A cysteine at the end of a helix, with a tyrosine one turn before it and a loop just beyond, marked this site on the TrpR-like protein YerC/YecD from Bacillota. The binder was a nanobody of 113 residues. Every structure here was predicted and every binding outcome inferred from those models, with nothing measured.

Target sequence (possibly a single domain): MKKELHHSGSEAFYETVLKLKDADECRHFFEDICSAHELRTIEQRFQLLYLLTCGNSYSEIEAETGASSATISRASRQLNNSHCGIAGIIARSAK

Starting nanobody: QVQLQESGGGLVQPGGSLRLSCAASGTTRKLPQLGWYRQAPGKERELVASIILNGVANYAESVEGRFTISRDNVKNTLYLQMNSLKPEDTAMYYCRDEFRGSWGQGTQVTVSS

Here is the predicted structure of the unmutated complex.
């Protein structure tokens, strides 16, 4: 499948995300375009990847997030994907 | 719930050294990522260095090579070793739990001859 045929709205979406000024604006933006369920799912996935990147154990991650070990293992495999860049992003300066 | 308390600030001459500490209390959990920030008068707070639980560190360009961040995961304590201090390093220094977004109260560092 040609990746350039990802719908033209894709580029606008990511360019718009880069315009967000702070965490409050970012939260409002995603609350506007996601269902509550979708947002909780995205947030949990982010938490799993964050904690795995930092080196927390599975038992610590289960305690923090409530996720099953199967769900955490799935996130761990995704983190090891050659295209996954989130570890570098978490390591960046954030303000 | 989690409380962060900085210490080790003070007055030092240019070229001198200081070691900052940040003690975390109110939790037995290992904190995933901790950071040092600083704020000079009239300026925005900026990241100085951060470190994740497994020890990987990141530094602001202005302090790389001079400052060393470290952590003791048993004591839940964060450190910043500051060497070759310059007047532009003068600021209030803050500890932050990056995952939860909570801040310490700050410790003043003044570099002046």
């Amino acid at each position: 499948m040609k990746k350039e045929l990802h719908h033209s709205g894709s580029e606008a979406f990511y360019e718009t995300v880069l315009k967000l000024k702070d965490a409050d604006e970012c939260r409002h933006f995603f609350e506007d375009i996601c269902s509550a369920h979708e947002l909780r799912t995205i947030e949990q996935r982010f938490q799993l990847l964050y904690l795995l990147t930092c080196g927390n154990s599975y038992s610590e991650i289960e305690a923090e997030t409530g996720a099953s070990s199967a769900t955490i293992s799935r996130a761990s495999r995704q983190l090891n994907n050659s295209h996954c860049g989130i570890a570098g992003i978490i390591a960046r300066s954030a303000k | 719930q989690v409380q962060l308390q900085e210490s080790g600030g003070g007055l030092v001459q240019p070229g001198g050294s200081l070691r900052l500490s940040c003690a975390a209390s109110g939790t037995t959990r290992k904190l995933p990522q901790l950071g040092w920030y600083r704020q000079a008068p009239g300026k925005e707070r900026e990241l100085v260095a951060s470190i994740i639980l497994n020890g990987v560190a990141n530094y602001a360009e202005s302090v790389e090579g001079r400052f060393t961040i470290s952590r003791d995961n048993v004591k839940n304590t964060l450190y910043l070793q500051m060497n070759s201090l310059k007047p532009e390093d003068t600021a209030m220094y803050y500890c932050r739990d990056e995952f939860r977004g909570s801040w310490g109260q700050g410790t003043q560092v003044t570099v002046s001859s």

Numbering runs sequentially along each chain, not by an antibody scheme. Each candidate was built on and compared with the incumbent, the best design up to that point.

## Position 100

R100K left predicted binding essentially unchanged. In the binder's CDR3, lysine formed the same salt bridge to target Glu64 as arginine, suggesting that either positive side chain served. Elsewhere, binder Lys30 traded its salt bridge with target Glu60 for a backbone hydrogen bond to target Asn56. The starting design remained the incumbent.

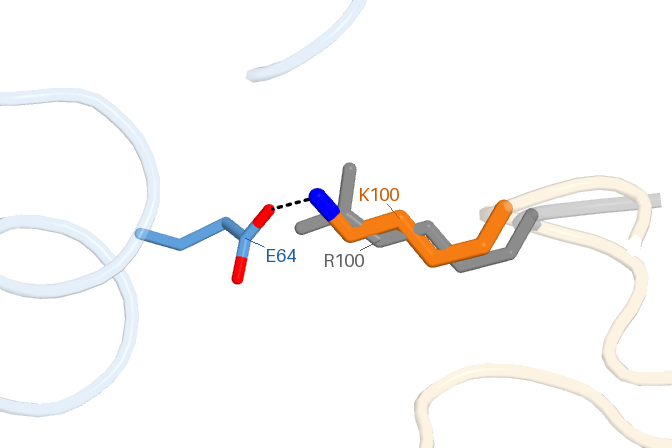
R100K beside target Glu64, with the old side chain gray, the new one orange and target residues blue. Throughout, dashed lines are the polar contacts of just the one model drawn; a bond that most other predictions lack is treated as absent in the text.

## Position 57

A57P made no appreciable difference to the calculation. Neither alanine nor proline at this CDR2 position kept steady contact with the target, and the incumbent stayed.

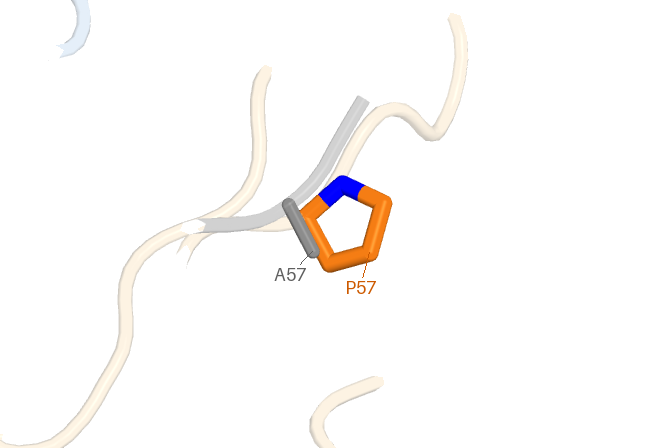
A57P, with no target residue near enough to be drawn.

## Positions 30 and 57

With K30R+A57P, predicted binding was improved. Arg30 in CDR1 kept the salt bridge to target Glu60 and added a hydrogen bond from its backbone to target Asn56. Pro57 still made no steady contact and had been neutral alone, so arginine, with its longer reach and broader charged group, was the likelier cause. Both substitutions entered the new incumbent.

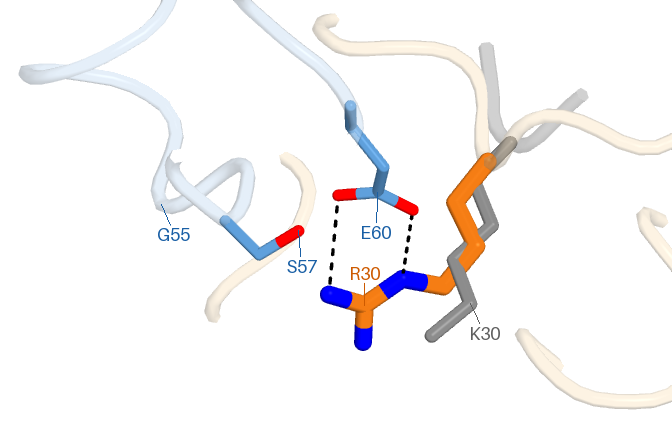
K30R near target Gly55, Ser57 and Glu60.

## Position 99

F99M was computed to be unfavorable and was dropped. Phe99 in CDR3 lay against target Gln47, Tyr50, Leu51 and Glu64. Methionine lost the Gln47 contact, and binder Gln33 lost its hydrogen bond to the backbone of target Ile90. A flexible chain probably covered this surface less well than a flat ring.

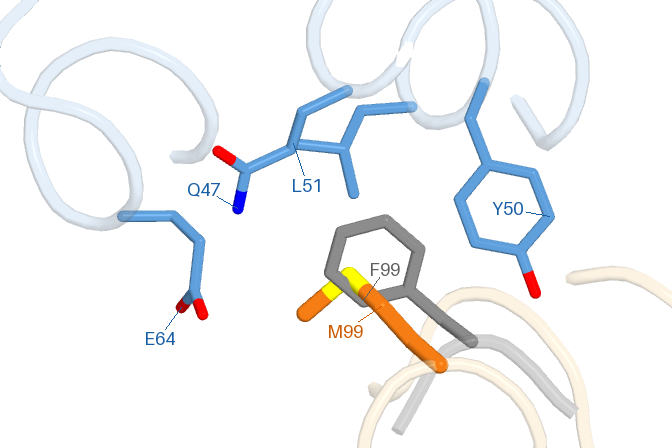
F99M among target Gln47, Tyr50, Leu51 and Glu64.

## Positions 32 and 58

P32M+N58M was strongly disfavored by the calculation, which found no reliable binding arrangement. In the incumbent, CDR1's Pro32 nestled against target Tyr50, Leu51, Cys54 and Asn56, while CDR2's Asn58 hydrogen-bonded to the backbone of target Ala91. The methionines removed both a rigid ring and a polar amide, and either loss could have mattered.

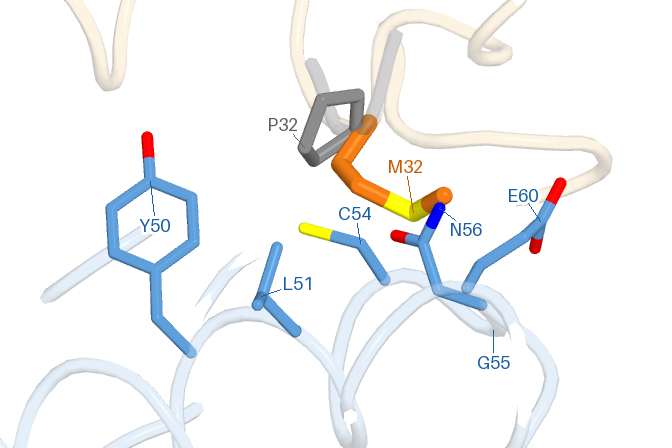
P32M, laid onto the incumbent's pose, near target Tyr50, Leu51, Cys54 and Asn56.

## Positions 32 and 52

P32A+I52L was predicted to impair binding severely, and the nanobody could not be placed with confidence. Alanine offered less surface than Pro32 and more backbone freedom. Leucine shifted the branch point of Ile52, the CDR2 residue resting on target Cys54. The two effects could not be separated.

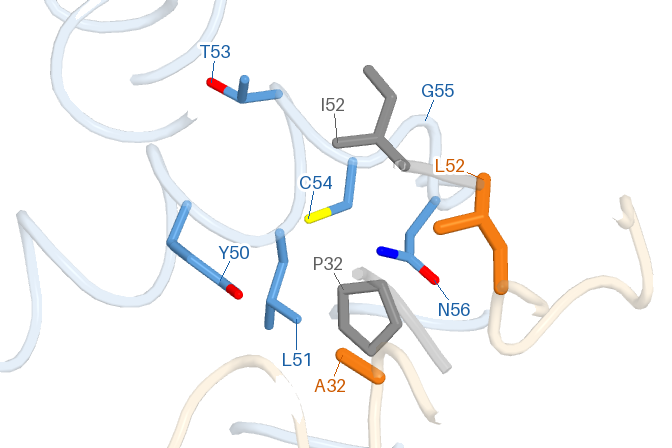
P32A+I52L near target Tyr50, Leu51, Thr53 and Cys54.

## Positions 32 and 53

Predicted binding fell sharply with P32V+L53Q, leaving no dependable model of the complex. Leu53 in CDR2 had shared a main-chain hydrogen bond with target Cys54 and leaned on target Gly55 and Asn56. Glutamine made that contact polar, while valine, though close to proline in size, could not restrain the backbone as the ring did. Either might have been responsible.

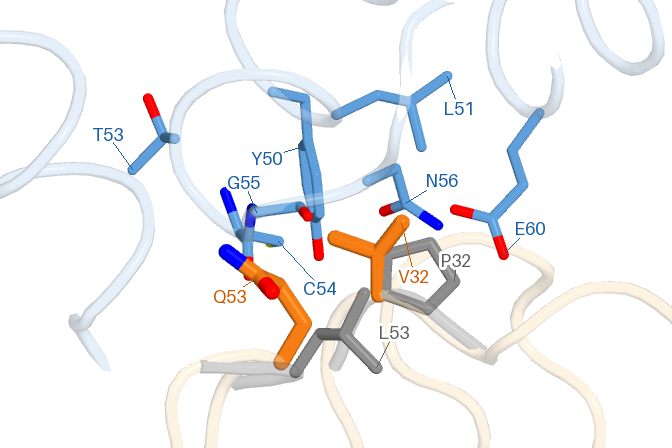
P32V+L53Q, placed on the incumbent's pose, near target Leu51, Cys54, Gly55 and Asn56.

## Position 29

R29A was computed to be highly unfavorable. Arg29 in CDR1 had formed a salt bridge with target Glu64, touched target Ala63 and hydrogen-bonded to its backbone. Alanine had neither the reach nor the charge for this, and no convincing pose remained. As a lone substitution, it pointed to Arg29 as an anchor.

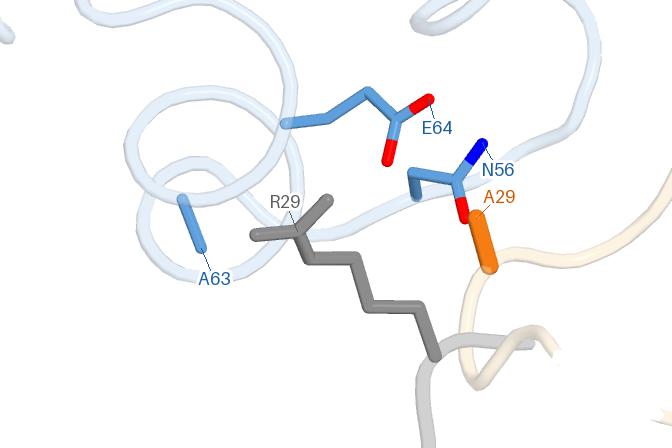
R29A near target Asn56, Ala63 and Glu64.

## Positions 53 and 98

The calculation heavily disfavored L53G+E98G and gave no trustworthy complex. Leu53 lost the side chain that lay along the target's loop, whereas Glu98 in CDR3 had only grazed target Tyr50 and Ala94. The contacts made Leu53 the more obvious suspect, but glycine could have loosened either binder loop.

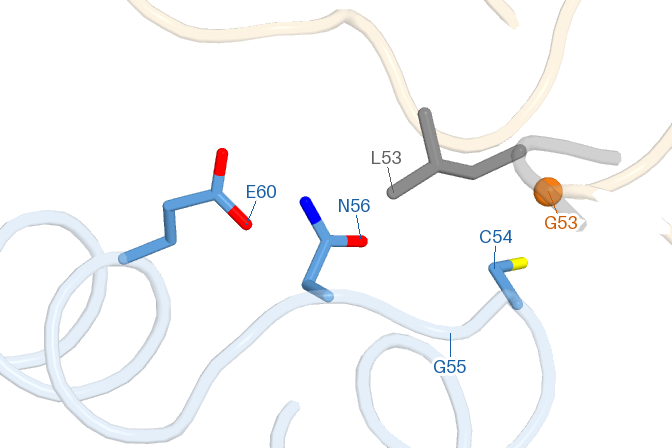
L53G, overlaid on the incumbent's pose, near target Cys54, Gly55, Asn56 and Glu60.

## Positions 29 and 99

For R29N+F99I, predicted binding was greatly reduced, and the binding mode became uncertain. Asparagine was short and neutral where Arg29 had paired with target Glu64, and isoleucine lacked the aromatic face of Phe99. The result agreed with earlier losses at both positions without apportioning the damage.

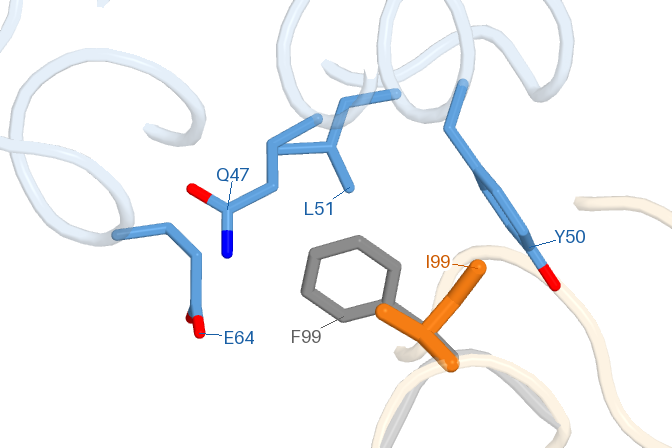
F99I, set on the incumbent's pose, among target Gln47, Tyr50, Leu51 and Glu64.

## Position 33

Q33H was favored by the calculation. Gln33 in CDR1 had hydrogen-bonded to target Tyr50 and to the backbone of target Ile90. Histidine gave up the Ile90 bond but kept the one to Tyr50 and also pressed against that residue. A ring that could both pack and hydrogen-bond seemed well matched to tyrosine. His33 was carried forward.

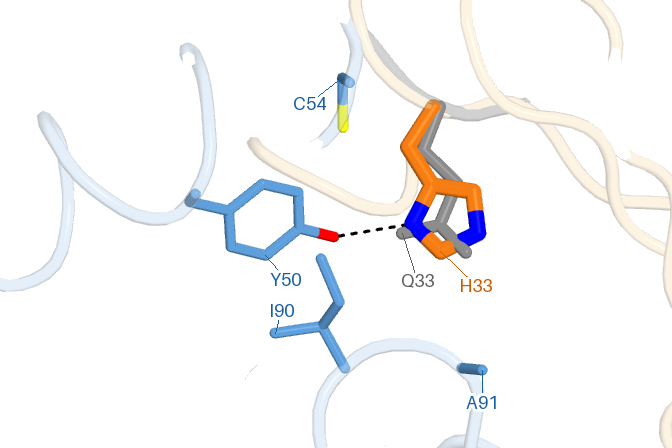
Q33H near target Tyr50, Cys54, Ile90 and Ala91.

## Positions 33 and 99

H33L+F99L was computed to be very unfavorable, with no well-defined pose. Both binder rings had touched target Tyr50. The leucines kept nonpolar bulk but offered neither flat faces nor the hydrogen bond of His33. The incumbent stood.

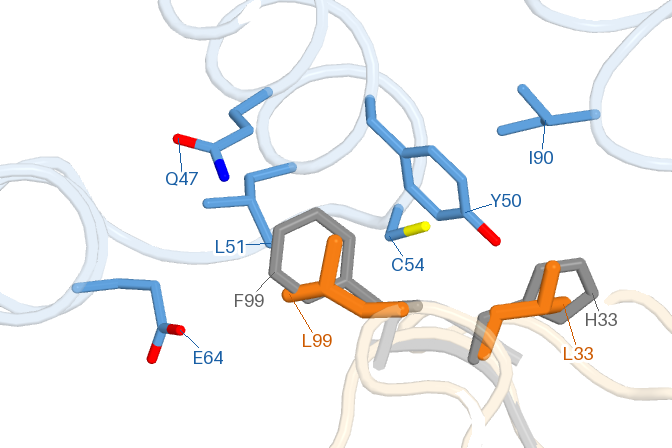
H33L+F99L, laid onto the incumbent's pose, near target Gln47, Tyr50, Leu51 and Ile90.

## Positions 52 and 100

I52F+R100K was predicted to improve binding. Ile52 had touched only target Cys54, but phenylalanine also reached Thr53, Ala87 and Ile90, spanning two target helices. Nearby, binder Asn54 gained a hydrogen bond to the Thr53 backbone and contact with Cys54, and binder Pro32 picked up contact with target Asn56.

Lys100 kept the salt bridge to target Glu64. Since R100K had been neutral in the starting design, the larger nonpolar surface of Phe52 probably supplied the gain. This candidate became the incumbent with both substitutions.

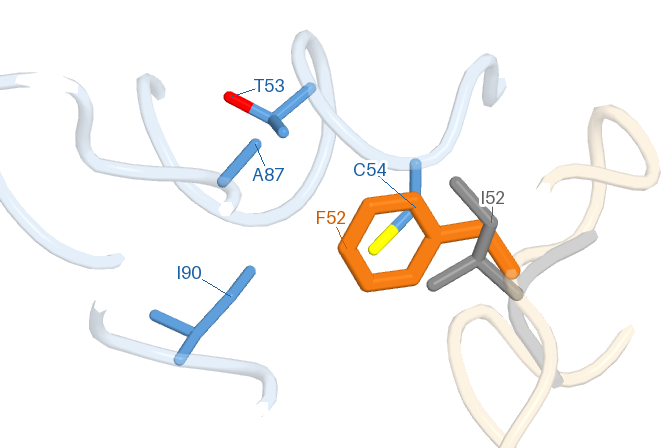
I52F against target Thr53, Cys54, Ala87 and Ile90.

## Position 52

F52S drastically reduced predicted binding, and no credible pose was found. Small, polar serine could not cover the mostly nonpolar patch between target Cys54 and Ile90. With nothing else changed, this suggested that the interface depended on hydrophobic bulk here.

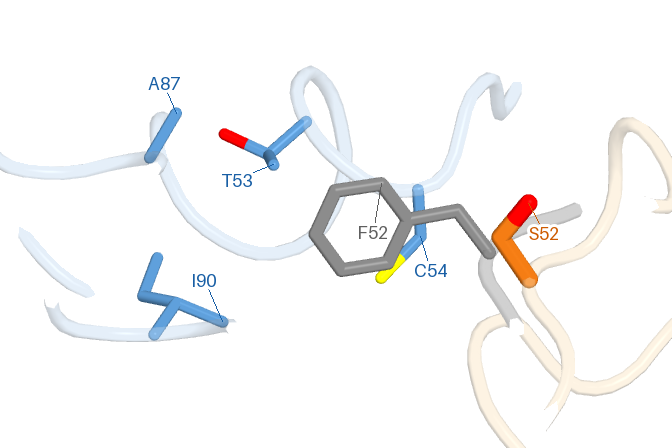
F52S near target Thr53, Cys54, Ala87 and Ile90.

## Position 99 revisited

The calculation disfavored F99L. Leucine still touched target Tyr50 but lost Gln47, Leu51 and Glu64, so hydrophobicity alone appeared insufficient, and Phe99 stayed. The penalty was milder than for H33L+F99L, hinting that His33 had mattered in that pair, although the incumbent had since changed.

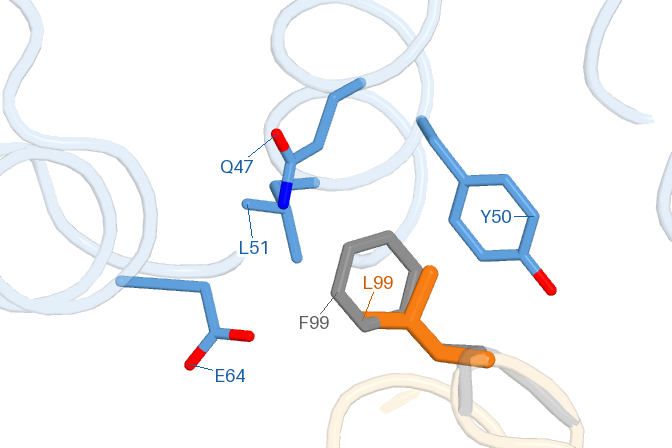
F99L among target Gln47, Tyr50, Leu51 and Glu64.

## Position 53

L53I was computed to be roughly neutral. Leucine's main-chain hydrogen bond with target Cys54 was no longer seen, but isoleucine lay against Cys54 and Gly55 as well as Asn56. Binder Asn54 moved a hydrogen bond from the backbone of target Thr53 to that of Cys54. These exchanges apparently balanced, and Leu53 was retained.

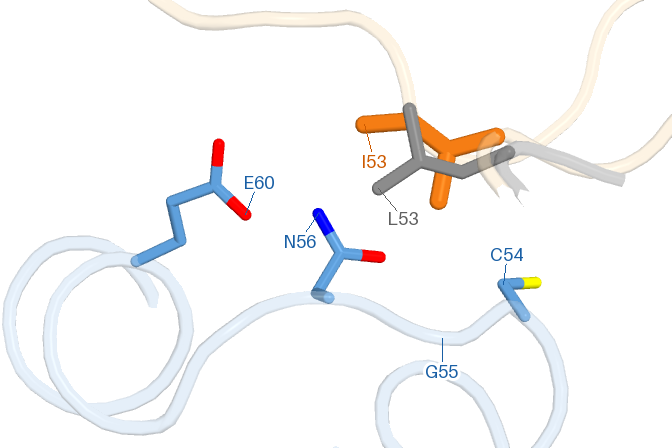
L53I near target Cys54, Gly55, Asn56 and Glu60.

## Asparagine at position 99

With F99N, predicted binding was reduced. Asparagine hydrogen-bonded to target Gln47 and still touched Tyr50, but left Leu51 and Glu64, while framework Tyr37 of the binder stopped packing against target Ala94. The new polar bond seemingly could not repay the lost ring surface, and the substitution was not kept.

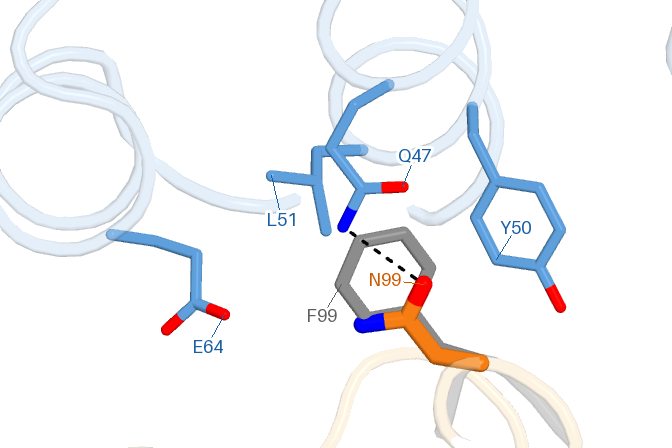
F99N among target Gln47, Tyr50, Leu51 and Glu64.

## Positions 32 and 52 revisited

P32V+F52S was predicted to impair binding greatly and yielded no reliable complex. It replaced two binder rings that had both rested on target Cys54. Because F52S alone had a similar effect, the candidate revealed little about Val32.

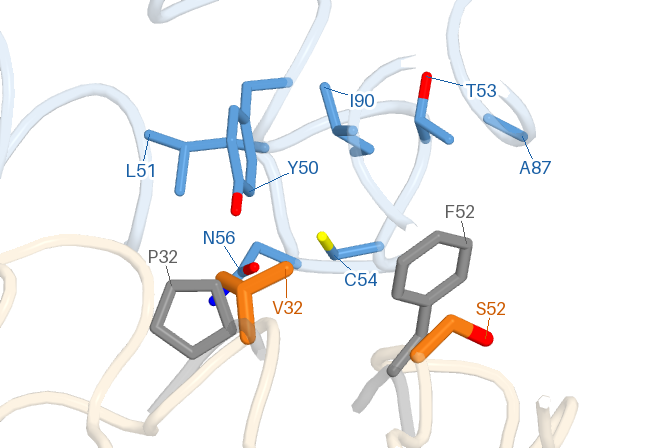
P32V+F52S, placed on the incumbent's pose, near target Leu51, Cys54, Ala87 and Ile90.

## What the target wants

The best design overall carried K30R+Q33H+I52F+A57P+R100K. It was strongly favored by the calculation over the starting nanobody, and its interface was modelled with confidence.

Final nanobody: QVQLQESGGGLVQPGGSLRLSCAASGTTRRLPHLGWYRQAPGKERELVASIFLNGVPNYAESVEGRFTISRDNVKNTLYLQMNSLKPEDTAMYYCRDEFKGSWGQGTQVTVSS

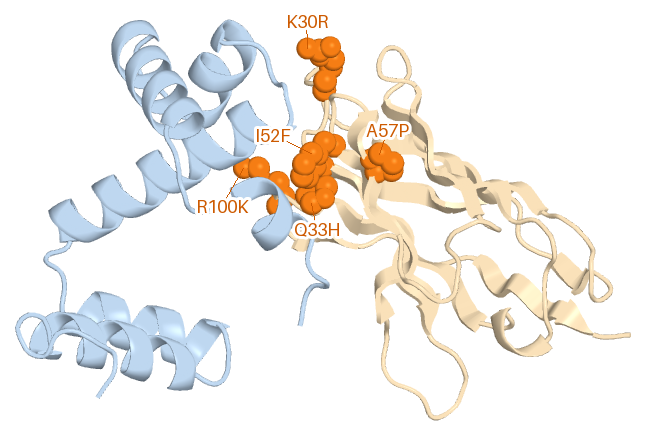
The final complex, with the target pale blue, the binder pale orange and side chains that differ from the start as orange spheres.

The predictions favored rings around target Tyr50 and Cys54. Binder position 52 did best with phenylalanine reaching toward target Ala87 and Ile90, position 99 with phenylalanine spanning target Gln47, Tyr50, Leu51 and Glu64, and position 33 with histidine packing and hydrogen-bonding against Tyr50. Leucine and isoleucine scored alike at position 53, beside the target's loop.

They also favored positive charge facing the target's glutamates: Arg29 and either arginine or lysine at position 100 toward Glu64, and probably arginine over lysine at position 30 toward Glu60. Binder Asn54, Asn58 and Tyr37 added hydrogen bonds to the target backbone, though none was tested alone.

The changes to avoid, by these calculations, were stripping the long charged side chain from position 29, putting a small polar residue at 52, and replacing the ring at 99. Pro32 also looked worth keeping, since every candidate without it was heavily disfavored, but it was never substituted on its own.